Tuning an antibody against an acyl carrier protein

The target, an acyl carrier protein from Psychromonadaceae: MDSLELKTLILEELNNIAPEIEPHEVPDDQDMRDALELDSMDFLNLVTAVSKRTQAAIPEADYPKVLTVNGMVEYLLNVLN

The starting antibody Fv: VH: QVQLVQSGAEVKKPGSSVKVSCKASGGTSNKYIISWVRQAPGQGLEWMGWIYVADGKTNYAQKFQGRVIITADESSNTAYMELNSLKSEDTAVYYCAKMFYVINDRTGTAVDPYLKIWGQGTMVTVSS VL: DIVLTQTPLSLPVSLGDQASISCRSSQSLLDSNGNNRLHWYLQKPGQSPKLLIYKASNLQSGVPDRFSGSGSGTDFTLKISRVEAEDLGVYFCSQIDDSLRATFGAGTKLELK

In silico complex, binder last:
């Protein structure tokens, strides 16, 4: 999977969690929790859904690395290599 | 929660025009695409065209080119479909649907589009 | 122009049956990133279409896991492991091209025997 595929996957799951969010208006380099007003359960649901679809483990210890869309894409590119 | 709410059913005479509205609620952006799809009684789905609500750009199916006009009022998040020179075969349920897509930043093109949220439909009956 | 051919057009079932619906595309729907641009909708009687499966195999939020989608390129399948009454209606496959033009299969009516 390349970066565009991973970004699309992340935005699909974000839109499932918060349908009011337009995918192409999500800021790529801001903490999604703050920029999109996601609570901790929403963010957990996002990480869980992305982890399931990509078959990539994202341990809780790594959550600080996946707070932005670009951070999550970079993390997944490294794991799925 | 995002919803598309369409205007009510209409009965029209041949040769007249109809204008159906589609209001998007539950979102705060006007940067999205609405597609129009119709379904004649007992028939399949037929794509008519789309509009990008923010700037009014459109694309029409060739079958409807010259008869359909799709417009939007970005301030009210409402799209409109107008079909002119109505015939009995234009009797159908008309749906609006909101597209999910992502933009490829390098090319500016839409990626992985699909029609995710549909309006409730508007029955248009064309009869003498 | 991309043509989607669904088979069967009518699928009589009993509740609890497994159901399988096919969609064949005139052109490959596999993009350069390995994604299949084929989607499935259910239209229940008197209702608008509802998205069930996007990009061949991804279940839309709220869709029960008795639904599954598979296939690649030109041949795609939707399966229901155990048909329930709420699953009855017409199933459409669909694709959207690079100009955002949509096409639909003719539909498969899932109905009781």
């Amino acid at each position: 999977m390349d970066s565009l595929e991973l970004k699309t996957l992340i935005l699909e799951e974000l839109n499932n969690i918060a349908p009011e969010i337009e995918p192409h208006e999500v800021p790529d380099d801001q903490d999604m929790r703050d920029a999109l007003e996601l609570d901790s359960m929403d963010f957990l649901n996002l990480v869980t859904a992305v982890s399931k679809r990509t078959q990539a483990a994202i341990p809780e210890a790594d959550y600080p690395k996946v707070l932005t869309v670009n951070g999550m894409v970079e993390y997944l590119l490294n794991v799925l290599n | 929660q995002v919803q598309l709410v369409q205007s009510g059913a209409e009965v029209k005479k041949p040769g007249s025009s109809v204008k159906v509205s589609c209001k998007a609620s539950g979102g705060t952006s006007n940067k999205y695409i609405i597609s129009w799809v119709r379904q004649a009684p007992g028939q399949g789905l037929e794509w008519m065209g789309w509009i990008y609500v923010a700037d009014g750009k459109t694309n029409y199916a060739q079958k409807f080119q010259g008869r359909v006009i799709i417009t939007a009022d970005e301030s009210s998040n409402t799209a409109y479909m107008e079909l002119n020179s109505l015939k009995s075969e234009d009797t159908a349920v008309y749906y609006c649907a909101k597209m999910f897509y992502v933009i490829n930043d390098r090319t500016g093109t839409a990626v992985d589009p699909y029609l995710k949220i549909w309006g409730q439909g508007t029955m248009v009956t064309v009869s003498s | 122009d991309i043509v989607l051919t669904q088979t069967p057009l009518s699928l009589p079932v009993s509740l609890g049956d497994q159901a399988s619906i096919s969609c064949r595309s005139s052109q490959s729907l596999l993009d350069s990133n390995g994604n299949n641009r084929l989607h499935w909708y259910l239209q229940k009687p008197g209702q608008s279409p509802k998205l069930l499966i996007y990009k061949a195999s991804n279940l839309q939020s709220g869709v029960p896991d008795r639904f599954s989608g598979s296939g690649s390129g030109t041949d795609f399948t939707l399966k229901i492991s155990r048909v329930e009454a709420e699953d009855l209606g017409v199933y459409f496959c669909s694709q959207i091209d690079d100009s955002l033009r949509a096409t639909f299969g003719a539909g498969t009516k899932l109905e009781l025997k």

The site was an acidic patch of helices and loops. The third heavy-chain loop lay across target Leu4, Thr8, Leu11 and His24, the first reached toward target Glu20 and Glu25, and the light chain met target Glu12, Asn16 and Arg53. Numbering runs sequentially along each chain rather than following an antibody scheme.

All structures and binding effects here were computed, not observed. Each step was compared with the incumbent, the best design up to then.

Step 1. With heavy-chain Tyr101 to Gly and light-chain Arg101 to Val, predicted binding was far worse. The tyrosine had rested against target His24, while the arginine had no lasting contact. The variant could not be placed reliably. Removing the ring and loosening the backbone may have hurt, but neither substitution was tested alone.

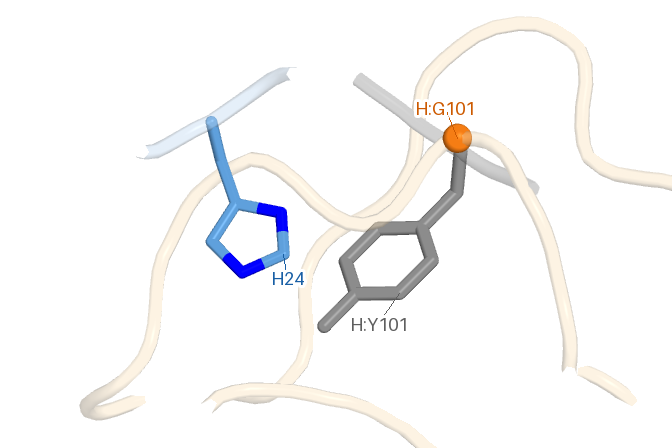
Heavy-chain Tyr101 to Gly near target His24, overlaid on the earlier pose, with the old side chain gray, the new orange and target residues blue. Each close-up shows one of several predicted models, with close polar atoms joined by dashes; the text follows the consensus of the predictions, so the two can differ.

Step 2. Heavy-chain Lys98 to Arg and Phe100 to His gave much looser predicted binding. Lys98 had formed a salt bridge with target Glu22, and Phe100 had nestled among target Leu11, Glu12, Asn15 and Pro23. No dependable pose remained. Arginine keeps the charge but changes its geometry, and histidine is smaller and more polar than phenylalanine, so either could have spoiled the fit.

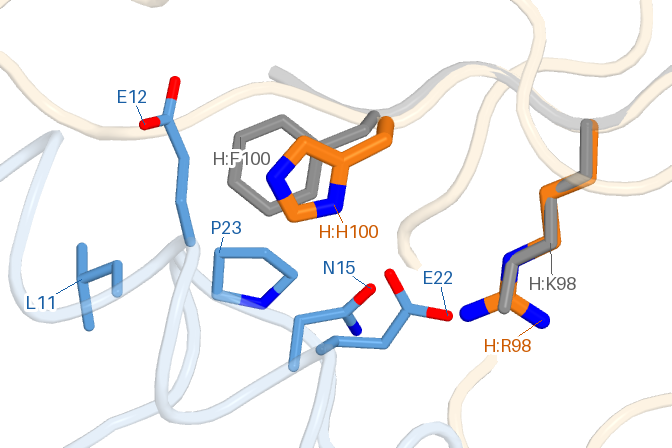
Heavy-chain Lys98 to Arg and Phe100 to His, overlaid on the earlier pose, near target Leu11, Glu22 and Pro23.

Step 3. For heavy-chain Gly27 to Arg, the computed verdict was neutral. Like the glycine, the arginine only grazed target Glu20, and heavy-chain Lys31 lost its salt bridge to target Glu25. The added positive charge found no steady partner, and the incumbent stayed.

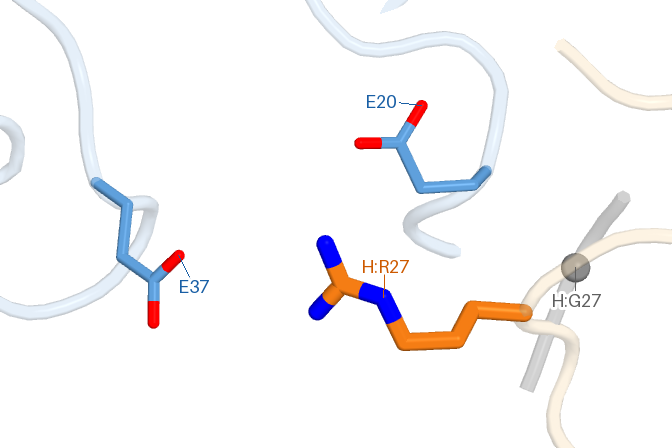
Heavy-chain Gly27 to Arg near target Glu20 and Glu37.

Step 4. Light-chain Gly34 to Ala was modelled as neutral for binding and was not kept. The glycine had brushed target Glu5 and the alanine made no lasting contact, suggesting little was at stake here.

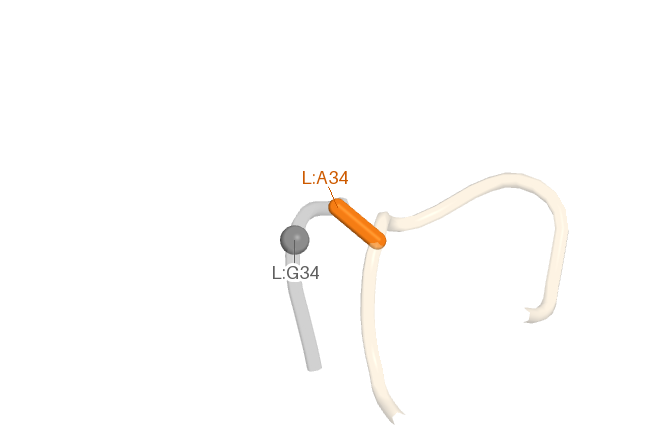
Light-chain Gly34 to Ala, with no target residue close enough to draw.

Step 5. With heavy-chain Val102 changed to Ile, the antibody was expected to bind less strongly. The valine had sat against target Thr8 and Leu11, whereas the variant's placement was uncertain. Isoleucine adds just one carbon, so the space probably had little room to spare.

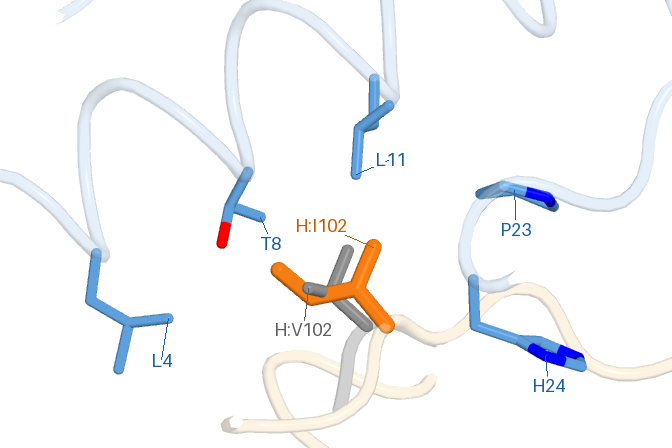
Heavy-chain Val102 to Ile near target Thr8 and Leu11.

Step 6. With heavy-chain Pro113 to Asp, predicted binding was far worse. The proline had no steady target contact, yet the variant lacked a trustworthy pose. Contacts do not explain this. Proline may have braced the loop, or the new charge may have been unwelcome near an acidic surface.

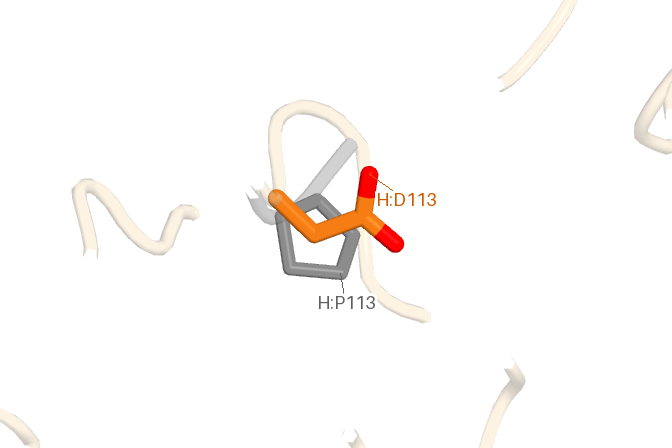
Heavy-chain Pro113 to Asp, overlaid on the earlier pose, with no target residue close enough to draw.

Step 7. Heavy-chain Val111 to Thr and light-chain Tyr54 to Phe loosened predicted binding sharply. Val111 had touched target Leu4, while Tyr54 had leaned on target Glu12 and hydrogen-bonded to target Glu13 and Arg53. The variant found no convincing placement. One substitution put a hydroxyl at a greasy contact and the other removed one from a polar contact, and either could have been costly.

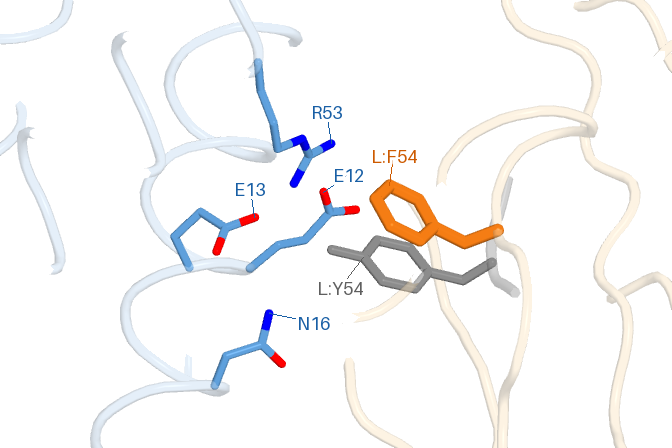
Light-chain Tyr54 to Phe, overlaid on the earlier pose, near target Glu12, Glu13 and Arg53.

Step 8. For heavy-chain Ile34 to Val and Val111 to Ile, the computed verdict was neutral. Position 34 stayed clear of the target, and Ile111 met target Leu4 as the valine had. The hydrophobic contact was preserved, and the starting design remained the incumbent.

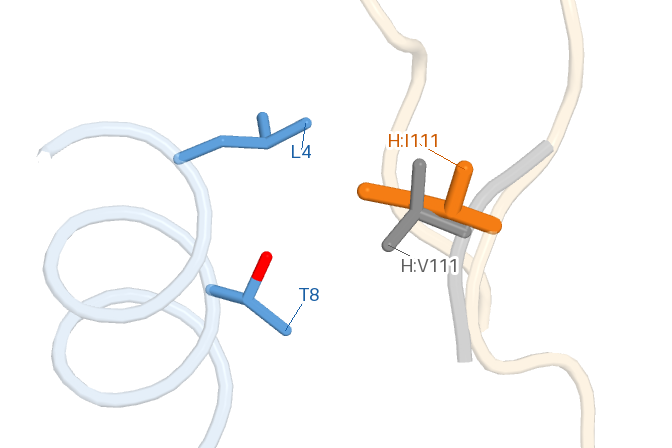
Heavy-chain Val111 to Ile near target Leu4 and Thr8.

Step 9. Heavy-chain Lys98 to Asp and Phe100 to Tyr were modelled as strongly destabilizing for binding, and no reliable pose emerged. Aspartate would face target Glu22 with a like charge in place of a salt bridge, and tyrosine would push a hydroxyl toward target Leu11 and Pro23. As in step 2, the two effects could not be separated.

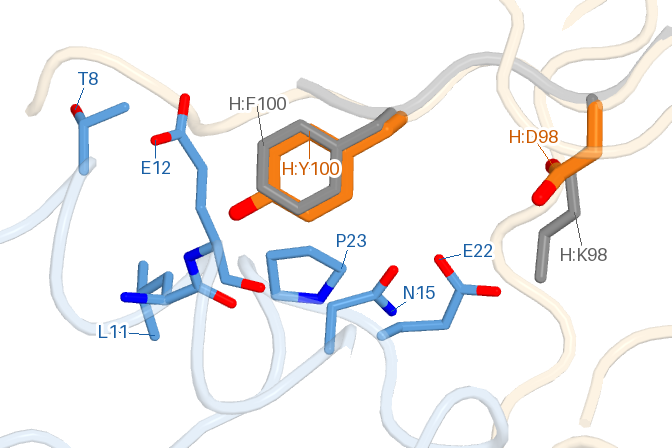
Heavy-chain Lys98 to Asp and Phe100 to Tyr, overlaid on the earlier pose, near target Leu11, Glu22 and Pro23.

Step 10. With heavy-chain Asp112 changed to Gly and light-chain Tyr54 to Ile, the antibody was expected to bind far less strongly. Asp112 had lain against target Thr8, close to the like charge of target Glu12. The variant could not be positioned with confidence. Any relief from repulsion was apparently outweighed by a floppier loop, the loss of tyrosine's ring and hydroxyl, or both.

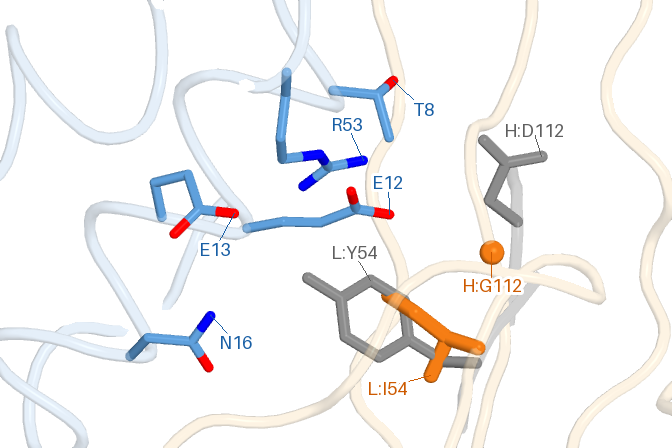
Heavy-chain Asp112 to Gly and light-chain Tyr54 to Ile, overlaid on the earlier pose, near target Thr8, Glu12 and Arg53.

Step 11. With heavy-chain Gly27 to Leu and light-chain Ser61 to Met, predicted binding was far better. Leu27 settled against target Glu20, which glycine had only skimmed, and Met61 kept serine's contact with target Asn16. Heavy-chain Thr28 also gained contact with Glu20, including hydrogen bonds to its backbone, though heavy-chain Lys31 stopped resting on target Glu25. Leucine may have seated the loop as arginine had not, but methionine's share was unknown. Both substitutions entered the incumbent.

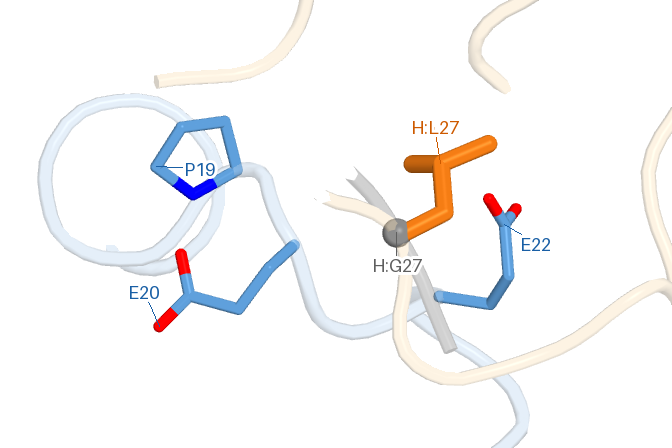
Heavy-chain Gly27 to Leu near target Pro19, Glu20 and Glu22.

Step 12. Heavy-chain Lys116 to Tyr and light-chain Lys55 to Pro gave looser predicted binding. Tyr116 kept the hydrogen bond to target Asn15 and reached target Pro19, but dropped the bond to target Asn16. Pro55 gave up a salt bridge to target Glu12, along with an awkward closeness to target Arg53. Elsewhere, heavy-chain Thr28 lost much of its hold on target Glu20. Gains at target Leu4, Thr8 and Glu13 apparently did not make up for these losses.

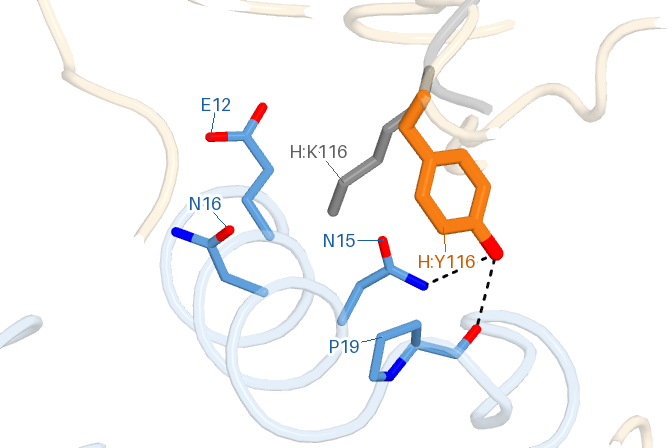
Heavy-chain Lys116 to Tyr near target Asn15, Asn16 and Pro19.

Step 13. For heavy-chain Thr28 to Lys, the computed verdict was favorable. Lysine gave up one hydrogen bond to target Glu20 but kept the one between their backbones, extended its contact to target Ile21 and formed a salt bridge with target Glu37. Heavy-chain Lys31 also returned to target Glu25. A long, positive side chain seemed to suit this acidic edge, and the variant became the incumbent.

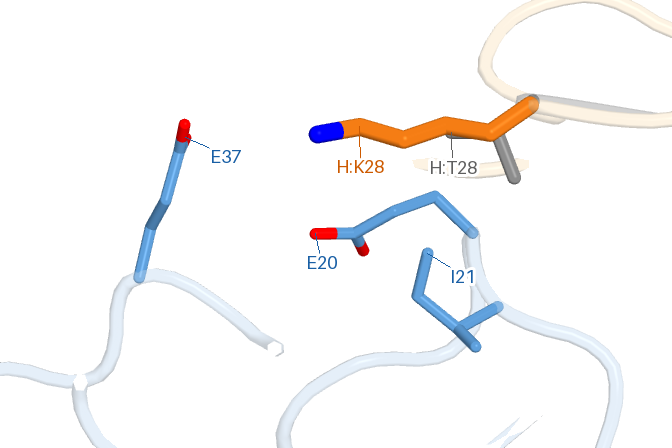
Heavy-chain Thr28 to Lys near target Glu20, Ile21 and Glu37.

Step 14. Heavy-chain Phe100 to Leu and light-chain Asn33 to Glu were modelled as strongly destabilizing for binding, leaving no credible pose. Leucine lacks the flat ring that had spanned target Leu11, Glu12, Asn15 and Pro23. Asn33 had touched target Glu5, which would tend to repel a glutamate. Either could explain the result.

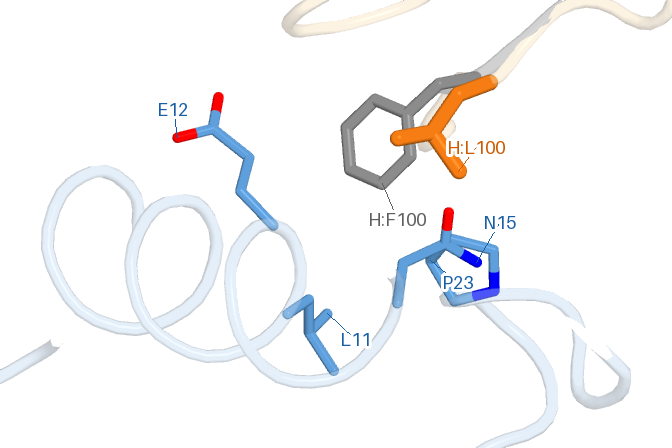
Heavy-chain Phe100 to Leu, overlaid on the earlier pose, near target Leu11, Glu12, Asn15 and Pro23.

Step 15. With heavy-chain Val111 changed to Ile, now alone, the antibody was expected to bind about as strongly. By this point the valine only grazed target Leu4 and Thr8. Isoleucine met Leu4 more fully, but light-chain Tyr54 stopped leaning on target Arg53. The incumbent stood.

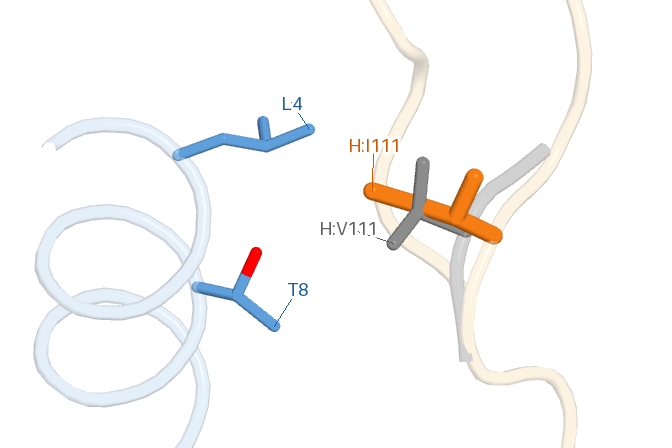
Heavy-chain Val111 to Ile near target Leu4 and Thr8.

Step 16. With heavy-chain Ala110 to Pro, predicted binding was about the same, and the incumbent was retained. Neither residue held a target contact, and the loop seemed to tolerate the stiffer backbone.

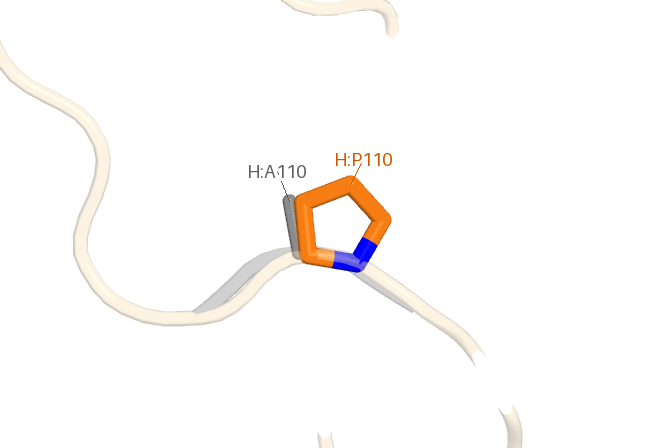
Heavy-chain Ala110 to Pro, with no target residue close enough to draw.

Step 17. Heavy-chain Gly26 to Ser and Asp112 to Glu gave much looser predicted binding. Ser26 skimmed target Glu20 just as glycine had. The longer Glu112 lost the contact with target Thr8 while staying near the like charge of target Glu12. That looked a poor trade, though serine may also have strained its own loop.

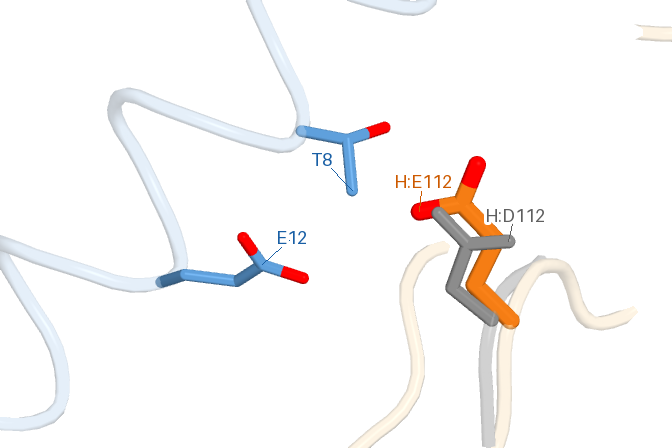
Heavy-chain Asp112 to Glu near target Thr8 and Glu12.

Step 18. For heavy-chain Arg106 to Asp and Ala110 to Pro, the computed verdict was favorable, and both were kept. Neither position engaged the target before or after, so contacts do not explain the gain. Since Pro110 alone had been neutral, Asp106 probably contributed, by itself or together with the proline, perhaps by shaping the loop.

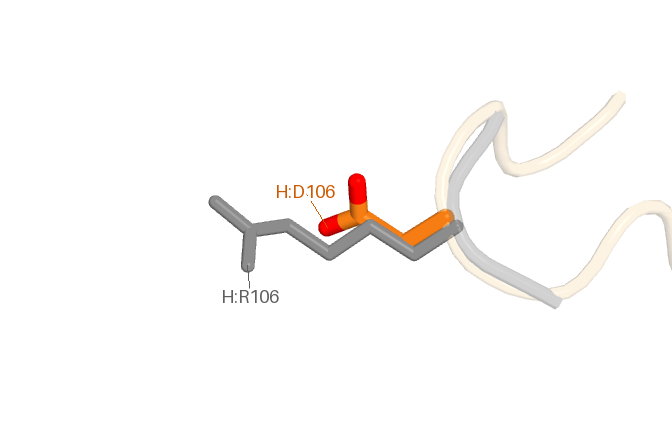
Heavy-chain Arg106 to Asp, with no target residue close enough to draw.

That last incumbent was the best design overall, with a confidently modelled interface and far better predicted binding than the start. It carried heavy-chain Leu27, Lys28, Asp106 and Pro110, and light-chain Met61.

The final sequence: VH: QVQLVQSGAEVKKPGSSVKVSCKASGLKSNKYIISWVRQAPGQGLEWMGWIYVADGKTNYAQKFQGRVIITADESSNTAYMELNSLKSEDTAVYYCAKMFYVINDDTGTPVDPYLKIWGQGTMVTVSS VL: DIVLTQTPLSLPVSLGDQASISCRSSQSLLDSNGNNRLHWYLQKPGQSPKLLIYKASNLQMGVPDRFSGSGSGTDFTLKISRVEAEDLGVYFCSQIDDSLRATFGAGTKLELK

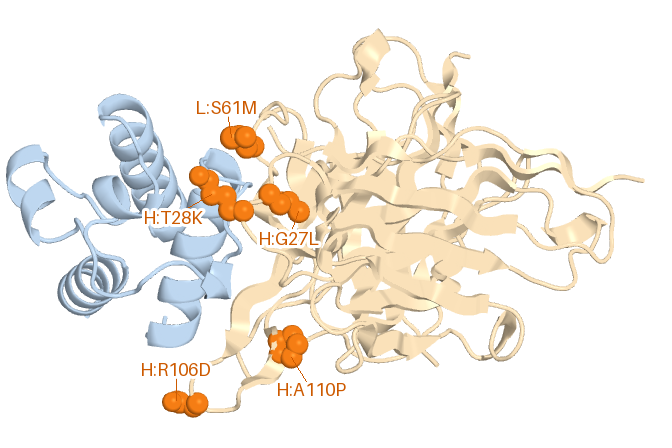
The final complex, with the target pale blue, the antibody pale orange and side chains that differ from the start as orange spheres.

For this target, the predictions favor a closely fitted hydrophobic center: heavy-chain Phe100 among target Leu11, Asn15 and Pro23, a compact Val102 against target Thr8 and Leu11, and heavy-chain Tyr101 and Ile103 against target His24. Around it they favor well-placed polar groups: heavy-chain Lys98 at target Glu22, heavy-chain Asp105 at target Lys7, heavy-chain Lys116 at target Asn15 and Asn16, light-chain Lys55 at target Glu12, and light-chain Tyr54 at target Arg53.

The room for predicted gains lay at the edges and away from direct contact. Heavy-chain Leu27 and Lys28 offered long side chains and a backbone hydrogen bond to target Glu20, with Leu27 arriving alongside light-chain Met61. The salt bridge from Lys28 to target Glu37 was absent from the final model, so it should not be relied on.

The predictions argue against enlarging heavy-chain Val102 or putting aspartate in place of heavy-chain Pro113. Every variant that replaced heavy-chain Lys98, Phe100 or Asp112, or light-chain Tyr54, also fared far worse, though always with a second substitution. Nor do they favor adding positive charge merely because the target is acidic: it seemed to help at heavy-chain position 28, did nothing at 27, and was removed at 106 in the best design.